Biochemist: Which surface of the target does this binder cover?

Structural biologist: Mostly proline-rich loops on TagO, a Pseudomonas protein associated with type VI secretion. All structures and binding outcomes here come from computation rather than measurement.

Biochemist: These are the sequences.

Target: MPIVDLVQRNEARRSPDDQRFLLSSFPHPNNVEPPRLVISAPALGALPPRPYLAISCESSISRLQLVLDEPARPNRIRIQLFRDERPVSAAYQWQVLDDAGLVVDAGRGLQAISLLRNMGGGQRLRVESDYPSLHGLVFDAEGLGELIERERQACRW

Starting 65-residue binder, our first template: SEAERQYAGKLERARARIQRGATPAESRTNGRILPALAQYIEEHGVSPELRRLFEEVLRLYEASQ

In silico complex, binder last:
Amino acid sequence: MPIVDLVQRNEARRSPDDQRFLLSSFPHPNNVEPPRLVISAPALGALPPRPYLAISCESSISRLQLVLDEPARPNRIRIQLFRDERPVSAAYQWQVLDDAGLVVDAGRGLQAISLLRNMGGGQRLRVESDYPSLHGLVFDAEGLGELIERERQACRW
Amino acid sequence: SEAERQYAGKLERARARIQRGATPAESRTNGRILPALAQYIEEHGVSPELRRLFEEVLRLYEASQ
């Protein structure tokens, strides 16, 4: 199941009054591997349909992705995340992964993990970008550190 | 209002996509925007300008299906 569909399922569980990151566990299709974990939150103040920031674990692979509400045209988008106005990392090009243009991926393996290690412990995550619809997005990151710790344990990093 | 600004932007982009020949993915995106705004209009009402834009984009979308 594509990440866009998993995020939609996760976000269907959301209480309308709580915009913080929400974690769900989904059975793995092959019934042998551990459940797929998804952590997601909507951009604050954005009206549906709206972008989400998503963290996932499947088959010991962690992903950090922006899930868009409208297709992106470029193949690569420059992104920098800020936690409480401090950089999580330097800005770099994230990849647009699917033919629909709806998934902007931070990178595989250690790149995604290096961001995840620095995303918890704050109140706000903010996006800076060369792509106007992503520039200035803010997410309520209260409690995100605890959810990332659960993803870390499940994804073994 | 900020809500009307957001929906006007979404509608303007949807109109542009339809007018240039939306891909299947873009058409699905347009199909998510219109029900969301219809629900917002039912619950809150909107300016006559935004309602006219919504109705224009809805007509274009339906014609493109």
């Amino acid at each position: 199941m594509p990440i866009v569909d998993l995020v939609q399922r996760n976000e269907a569980r959301r209480s309308p009054d709580d915009q913080r990151f929400l974690l769900s566990s989904f059975p793995h299709p092959n019934n042998v591997e551990p459940p797929r974990l998804v952590i997601s939150a909507p951009a604050l103040g954005a009206l549906p349909p709206r972008p989400y920031l998503a963290i996932s674990c499947e088959s010991s692979i962690s992903r950090l992705q922006l899930v868009l509400d409208e297709p992106a045209r470029p193949n690569r988008i420059r992104i920098q995340l800020f936690r409480d106005e401090r950089p999580v990392s330097a800005a770099y090009q994230w990849q647009v992964l699917d033919d629909a243009g709806l998934v902007v991926d931070a990178g595989r393996g250690l790149q995604a993990i290096s961001l995840l290690r620095n995303m918890g412990g704050g109140q706000r995550l903010r996006v800076e970008s060369d792509y106007p619809s992503l520039h200035g997005l803010v997410f309520d990151a209260e409690g995100l550190g605890e959810l990332i710790e659960r993803e870390r344990q499940a994804c073994r990093w | 209002s900020e809500a009307e600004r957001q929906y006007a932007g979404k509608l303007e982009r949807a109109r542009a996509r339809i007018q240039r020949g939306a891909t299947p993915a873009e058409s699905r995106t347009n199909g998510r925007i219109l029900p969301a705004l219809a629900q917002y209009i039912e619950e809150h009402g909107v300016s006559p300008e935004l309602r006219r834009l919504f109705e224009e984009v809805l007509r274009l979308y339906e014609a493109s299906q």

What is the net effect of substituting the binder's glutamine 6 to aspartate, lysine 10 to aspartate, arginine 20 to glutamate and glutamate 26 to phenylalanine?

Structural biologist: A large predicted loss, with no reliable placement. In the template, Gln6 and Lys10 on helix 1 hydrogen-bond to the target's loop backbone around Leu47. Lys10 also pairs with target Asp69, which aspartate would probably repel, and phenylalanine cannot keep Glu26's salt bridge to target Arg73.

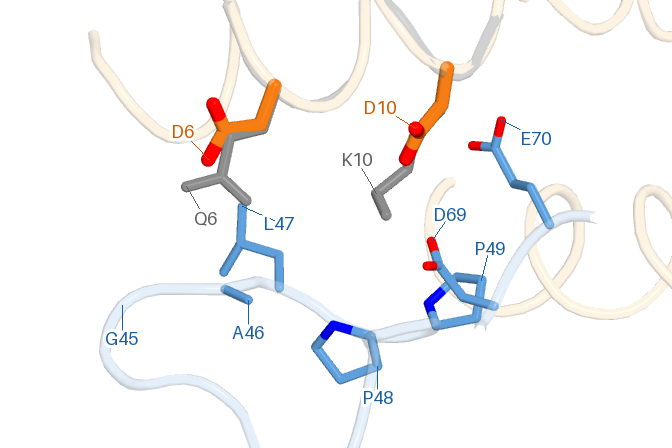
Lysine 10 to aspartate and glutamine 6 to aspartate on the template's pose near Leu47 and Asp69, with old side chains gray, new ones orange and target residues blue. Throughout, dashed lines are the polar contacts of just the one model drawn; a bond that most other predictions lack is treated as absent in the text.

Biochemist: Do glutamate 12 to arginine, arginine 15 to leucine, alanine 36 to tyrosine and glutamine 39 to arginine make a weaker binder?

Structural biologist: No, a stronger one in prediction, and it becomes the template. Ala36 on helix 2 only grazes the target's Pro48 and Pro49; tyrosine packs against both and against Glu11. Aromatic rings suit proline, though the other substitutions, without steady contacts, may contribute. The binder's Arg32 also settles against target Asp69.

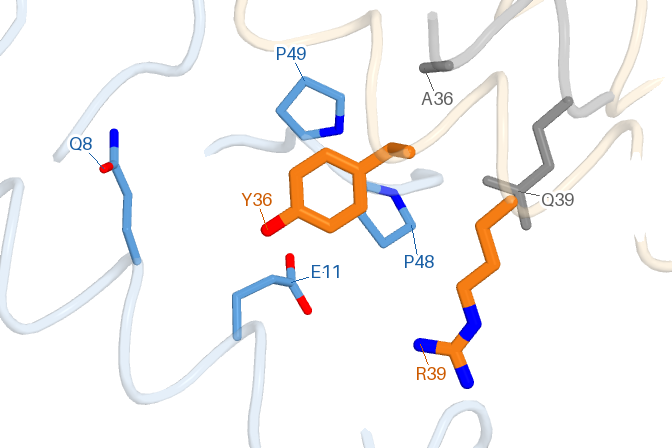
Alanine 36 to tyrosine and glutamine 39 to arginine, with target Glu11, Pro48 and Pro49.

Biochemist: Would threonine 29 to isoleucine, glycine 31 to arginine, tyrosine 40 to phenylalanine and leucine 58 to glutamate hurt its grip?

Structural biologist: Yes, predicted binding weakens. Only position 29 touches the target, keeping Pro71 and adding Leu102. But the binder's Ala25, Arg32 and Tyr36 lose target Ala100, Asp69 and Glu11, respectively. Charge at position 58 might also disturb the fold.

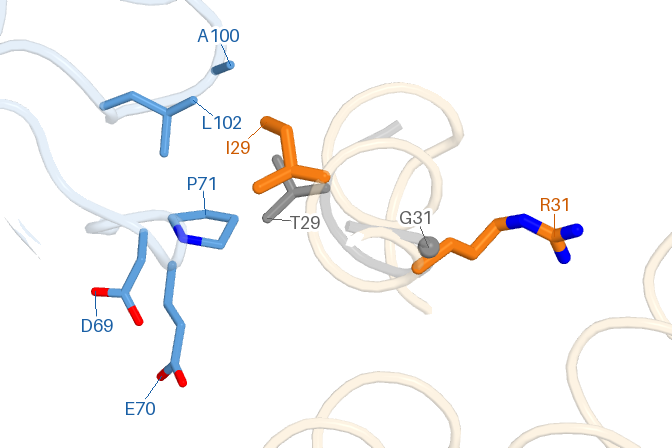
Threonine 29 to isoleucine and glycine 31 to arginine, with target Pro71 and Leu102.

Biochemist: What comes of glutamine 6 to threonine, arginine 13 to serine, glutamate 26 to aspartate and tyrosine 36 to phenylalanine?

Structural biologist: A steep predicted loss, and no dependable pose. The shorter side chains at 6, 13 and 26 may fall short of their target partners: the Gly45 and Leu47 backbone, Glu70 and Arg73, respectively.

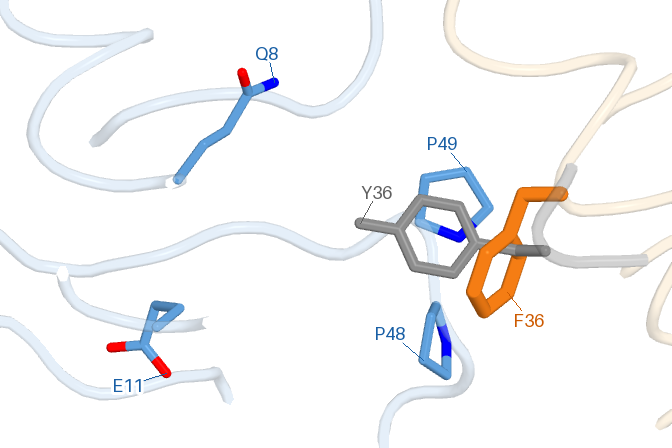
Tyrosine 36 to phenylalanine, with target Glu11, Pro48 and Pro49.

Biochemist: Is binding weaker with arginine 20 to methionine, alanine 25 to glutamine, glutamate 26 to leucine and arginine 32 to lysine?

Structural biologist: Yes, much weaker in the model. Methionine removes a like charge near target Arg73, but leucine forfeits the salt bridge to it. Lys32 lacks arginine's hydrogen bonds to the target's Leu68 and Asp69 backbone, and the binder's Lys10 loses its bond to target Leu47.

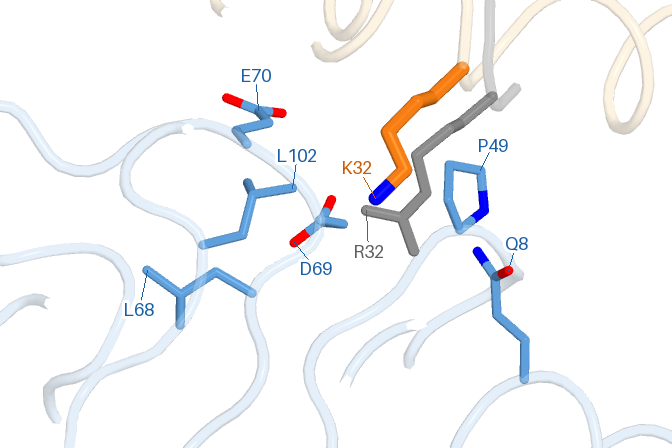
Arginine 32 to lysine, with target Leu68 and Asp69.

Biochemist: Would arginine 5 to alanine and proline 35 to valine loosen the hold?

Structural biologist: No, the predicted hold improves, and this mutant becomes the template. Neither position steadily touches the target, and the binder's Arg32 trades target Asp69 for Gln8, so the contacts offer little explanation. Removing proline may steady helix 2.

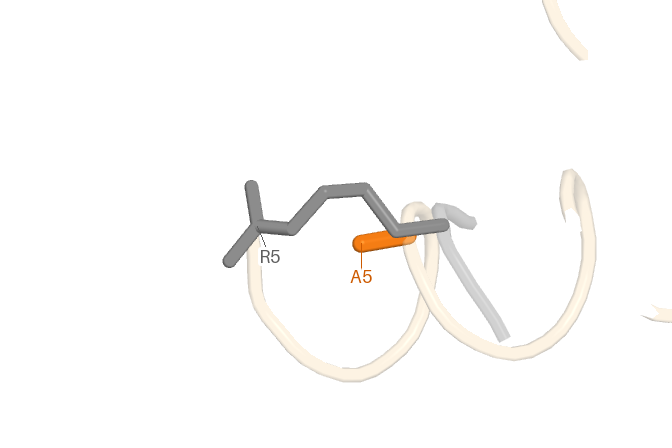
Arginine 5 to alanine, with no target residue near enough to draw.

Biochemist: What is the net result of glutamine 6 to phenylalanine and tyrosine 36 to valine?

Structural biologist: A large computed loss. Phe6 still lies against target Leu47, but its side chain cannot hydrogen-bond to the loop, and the binder's Lys10 loses its Leu47 bond too. Val36 keeps the target's prolines but misses Glu11.

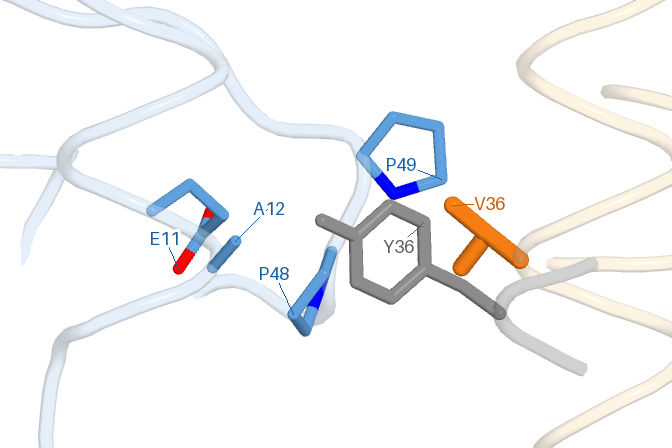
Tyrosine 36 to valine, with target Glu11, Pro48 and Pro49.

Biochemist: Do tyrosine 7 to phenylalanine, arginine 13 to phenylalanine, arginine 17 to glutamine and glutamate 26 to lysine weaken it?

Structural biologist: Yes, greatly, by prediction, leaving the pose uncertain. Phe7 lacks the hydroxyl to bond with the target's Pro48 backbone. The arginines' salt bridges to target Glu70 become impossible, and Lys26 would probably repel target Arg73.

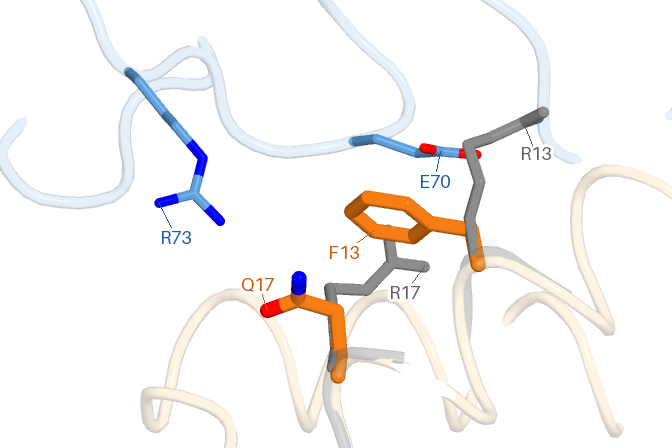
Arginine 13 to phenylalanine and arginine 17 to glutamine on the template's pose, with target Glu70 and Arg73.

Biochemist: Would lysine 10 to tyrosine and arginine 20 to glutamate hurt?

Structural biologist: Yes, predicted binding drops sharply, with no settled pose. Glu20 could in principle attract target Arg73. But tyrosine probably cannot replace Lys10's ammonium group, which joins the target's Leu47 and Pro49 backbone to Asp69.

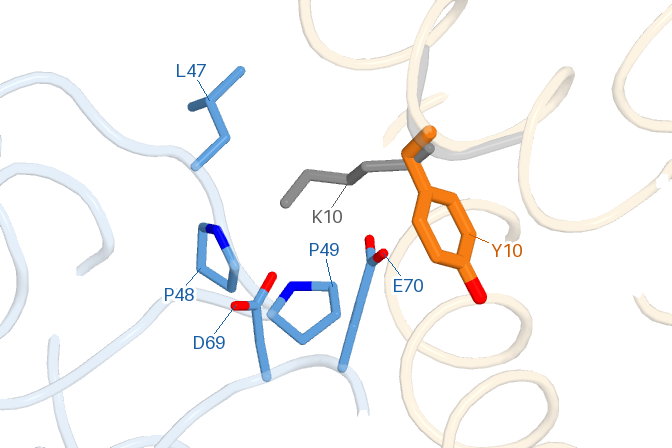
Lysine 10 to tyrosine on the template's pose, with target Leu47, Pro49 and Asp69.

Biochemist: Where do tyrosine 7 to histidine, lysine 10 to glutamine, arginine 32 to leucine and tyrosine 36 to proline leave binding?

Structural biologist: Far lower in prediction, without a trustworthy pose. All four original residues contact the target's Pro48 or Pro49. Glutamine lacks the charge for target Asp69, and proline may distort helix 2.

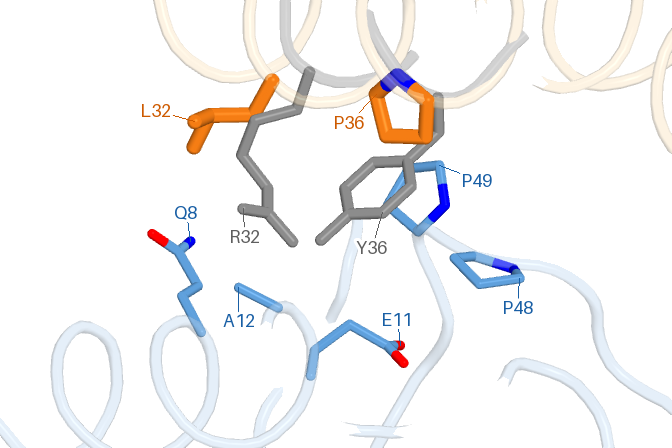
Tyrosine 36 to proline and arginine 32 to leucine on the template's pose, with target Gln8, Pro48 and Pro49.

Biochemist: Do glutamine 6 to arginine, glycine 9 to alanine, arginine 13 to alanine and tyrosine 61 to glutamate make a weaker binder?

Structural biologist: Yes, it is predicted weaker. Arg6 keeps the hydrogen bond to target Gly45 but not to Leu47, and Ala13 gives up the salt bridge to target Glu70. Either could matter; positions 9 and 61 make no steady contact.

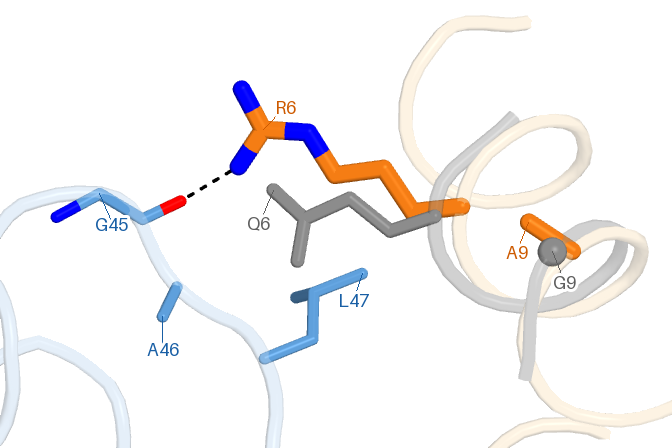
Glutamine 6 to arginine and glycine 9 to alanine, with target Gly45 and Leu47.

Biochemist: Would its grip suffer from alanine 3 to glutamate, arginine 32 to tyrosine, isoleucine 33 to valine and tyrosine 36 to phenylalanine?

Structural biologist: Yes, the modelled grip weakens, and the contacts don't show why. Glu3 packs against target Leu47, Tyr32 adds a hydrogen bond to target Asp5, and Val33 and Phe36 keep their predecessors' partners.

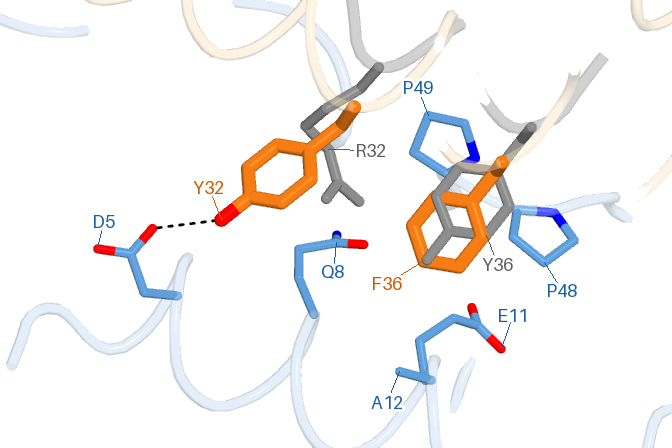
Tyrosine 36 to phenylalanine and arginine 32 to tyrosine, with target Asp5, Glu11 and Pro49.

Biochemist: What is the net effect of glutamate 26 to isoleucine and tyrosine 36 to isoleucine?

Structural biologist: A heavy predicted loss. Ile26 rests against target Pro71 instead of pairing with Arg73, and Ile36 misses target Glu11. The binder's Lys10 gains target Glu70 but loses its Leu47 bond, suggesting a shifted fit.

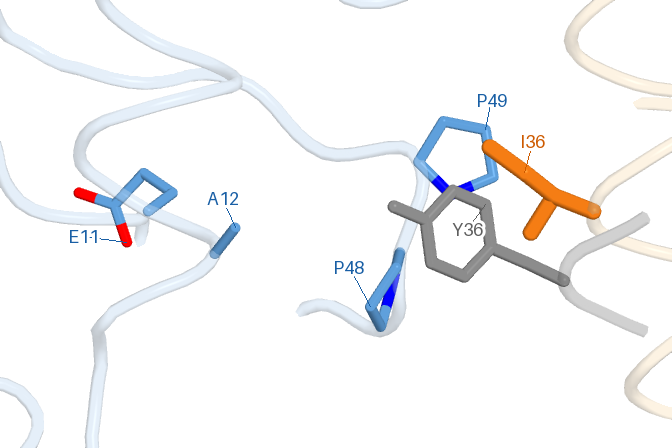
Tyrosine 36 to isoleucine, with target Glu11, Pro48 and Pro49.

Biochemist: Is the mutant with lysine 10 to valine and tyrosine 36 to isoleucine weaker?

Structural biologist: Yes, far weaker as computed. Short, uncharged Val10 only brushes the target, without lysine's hydrogen bonds or salt bridge. The binder's Gln6 loses its bond to target Gly45, and Ile36 again misses target Glu11.

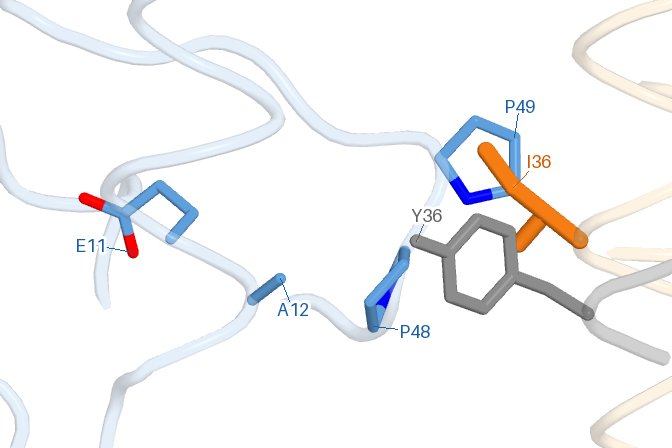
Tyrosine 36 to isoleucine, with target Glu11, Ala12, Pro48 and Pro49.

Biochemist: Would glutamine 6 to glutamate, arginine 13 to histidine, alanine 25 to valine and arginine 32 to valine hurt binding?

Structural biologist: Yes, severely, in prediction. Glu6 loses the bond to target Gly45, His13 reduces the salt bridge with target Glu70 to a hydrogen bond, and Val32 loses target Gln8. Val25's added packing against the target's Pro71 and Leu102 apparently cannot compensate.

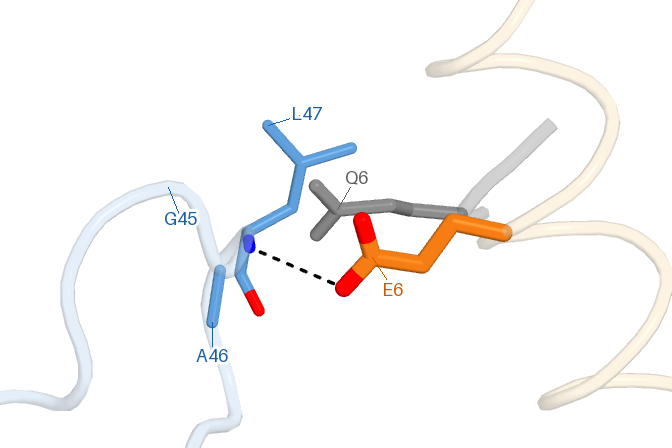
Glutamine 6 to glutamate, with target Gly45 and Leu47.

Biochemist: What follows from tyrosine 7 to asparagine, arginine 17 to phenylalanine, alanine 25 to glutamine and arginine 32 to glutamate?

Structural biologist: A large predicted loss, with no convincing pose. Asn7 lacks the ring that covers target Leu47, Phe17 cannot form a salt bridge with target Glu70, and Glu32 may be repelled by target Asp69.

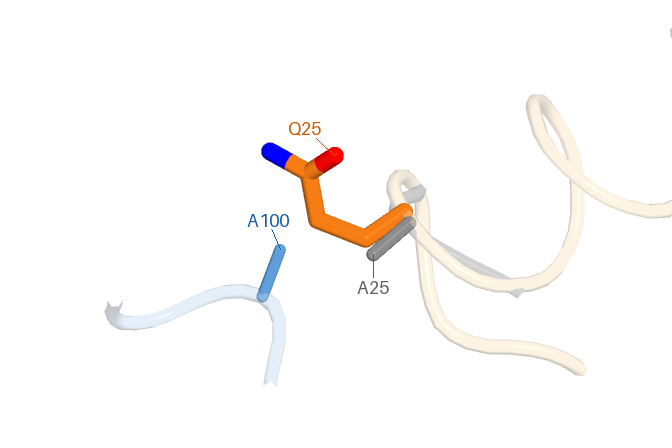
Alanine 25 to glutamine on the template's pose, with target Ala100.

Biochemist: Do alanine 3 to valine, glutamine 6 to tyrosine, threonine 29 to tryptophan and arginine 32 to tryptophan weaken the binder?

Structural biologist: Yes, the predicted drop is large. Trp29 spreads across the target from Val4 to Leu102, and Trp32 bonds to target Asp5. Yet Tyr6 loses target Gly45, the binder's Tyr7 leaves target Leu47, and its Lys10 loses its backbone bonds. The bulky rings may displace helix 1.

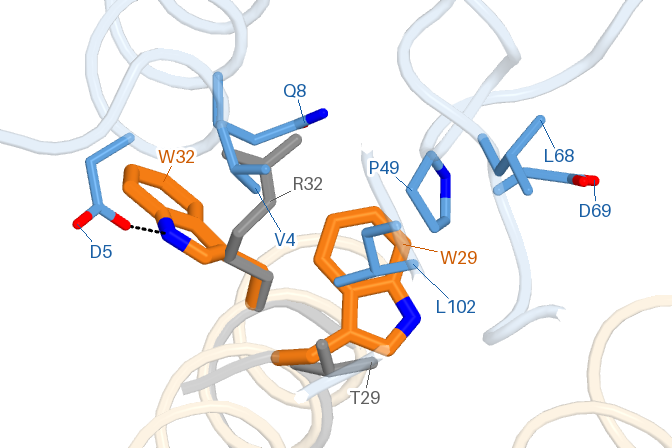
Threonine 29 to tryptophan and arginine 32 to tryptophan, with the old binder laid onto the new pose near target Val4, Asp5 and Leu102.

Biochemist: Which design is best overall?

Structural biologist: The current template, with a confidently modelled interface and far better predicted binding than the start. It carries Ala5, Arg12, Leu15, Val35, Tyr36 and Arg39.

Its sequence: SEAEAQYAGKLRRALARIQRGATPAESRTNGRILVYLARYIEEHGVSPELRRLFEEVLRLYEASQ

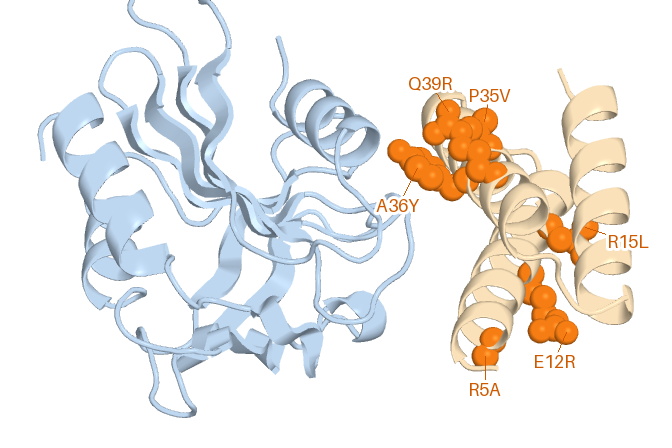
The final complex, with the target pale blue, the binder pale orange and side chains differing from the start as orange spheres.

Biochemist: What does this target want from a binder?

Structural biologist: Every mutant combines substitutions, so individual roles are inferred. The predictions favor hydrogen-bond donors at binder positions 6, 7 and 10, namely glutamine, tyrosine and lysine, against the target's backbone from Gly45 to Pro49. They favor matched charges: binder Lys10, Arg13 and Arg17 facing target Asp69 and Glu70, and binder Glu26 facing target Arg73. On helix 2, they favor Arg32 and Ile33 against target Pro49, and an aromatic at 36, here tyrosine, spanning the target's Pro48, Pro49 and Glu11. They disfavor removing or reversing those charges, shrinking position 36, and adding bulk at 29 and 32 at the expense of the backbone hydrogen bonds.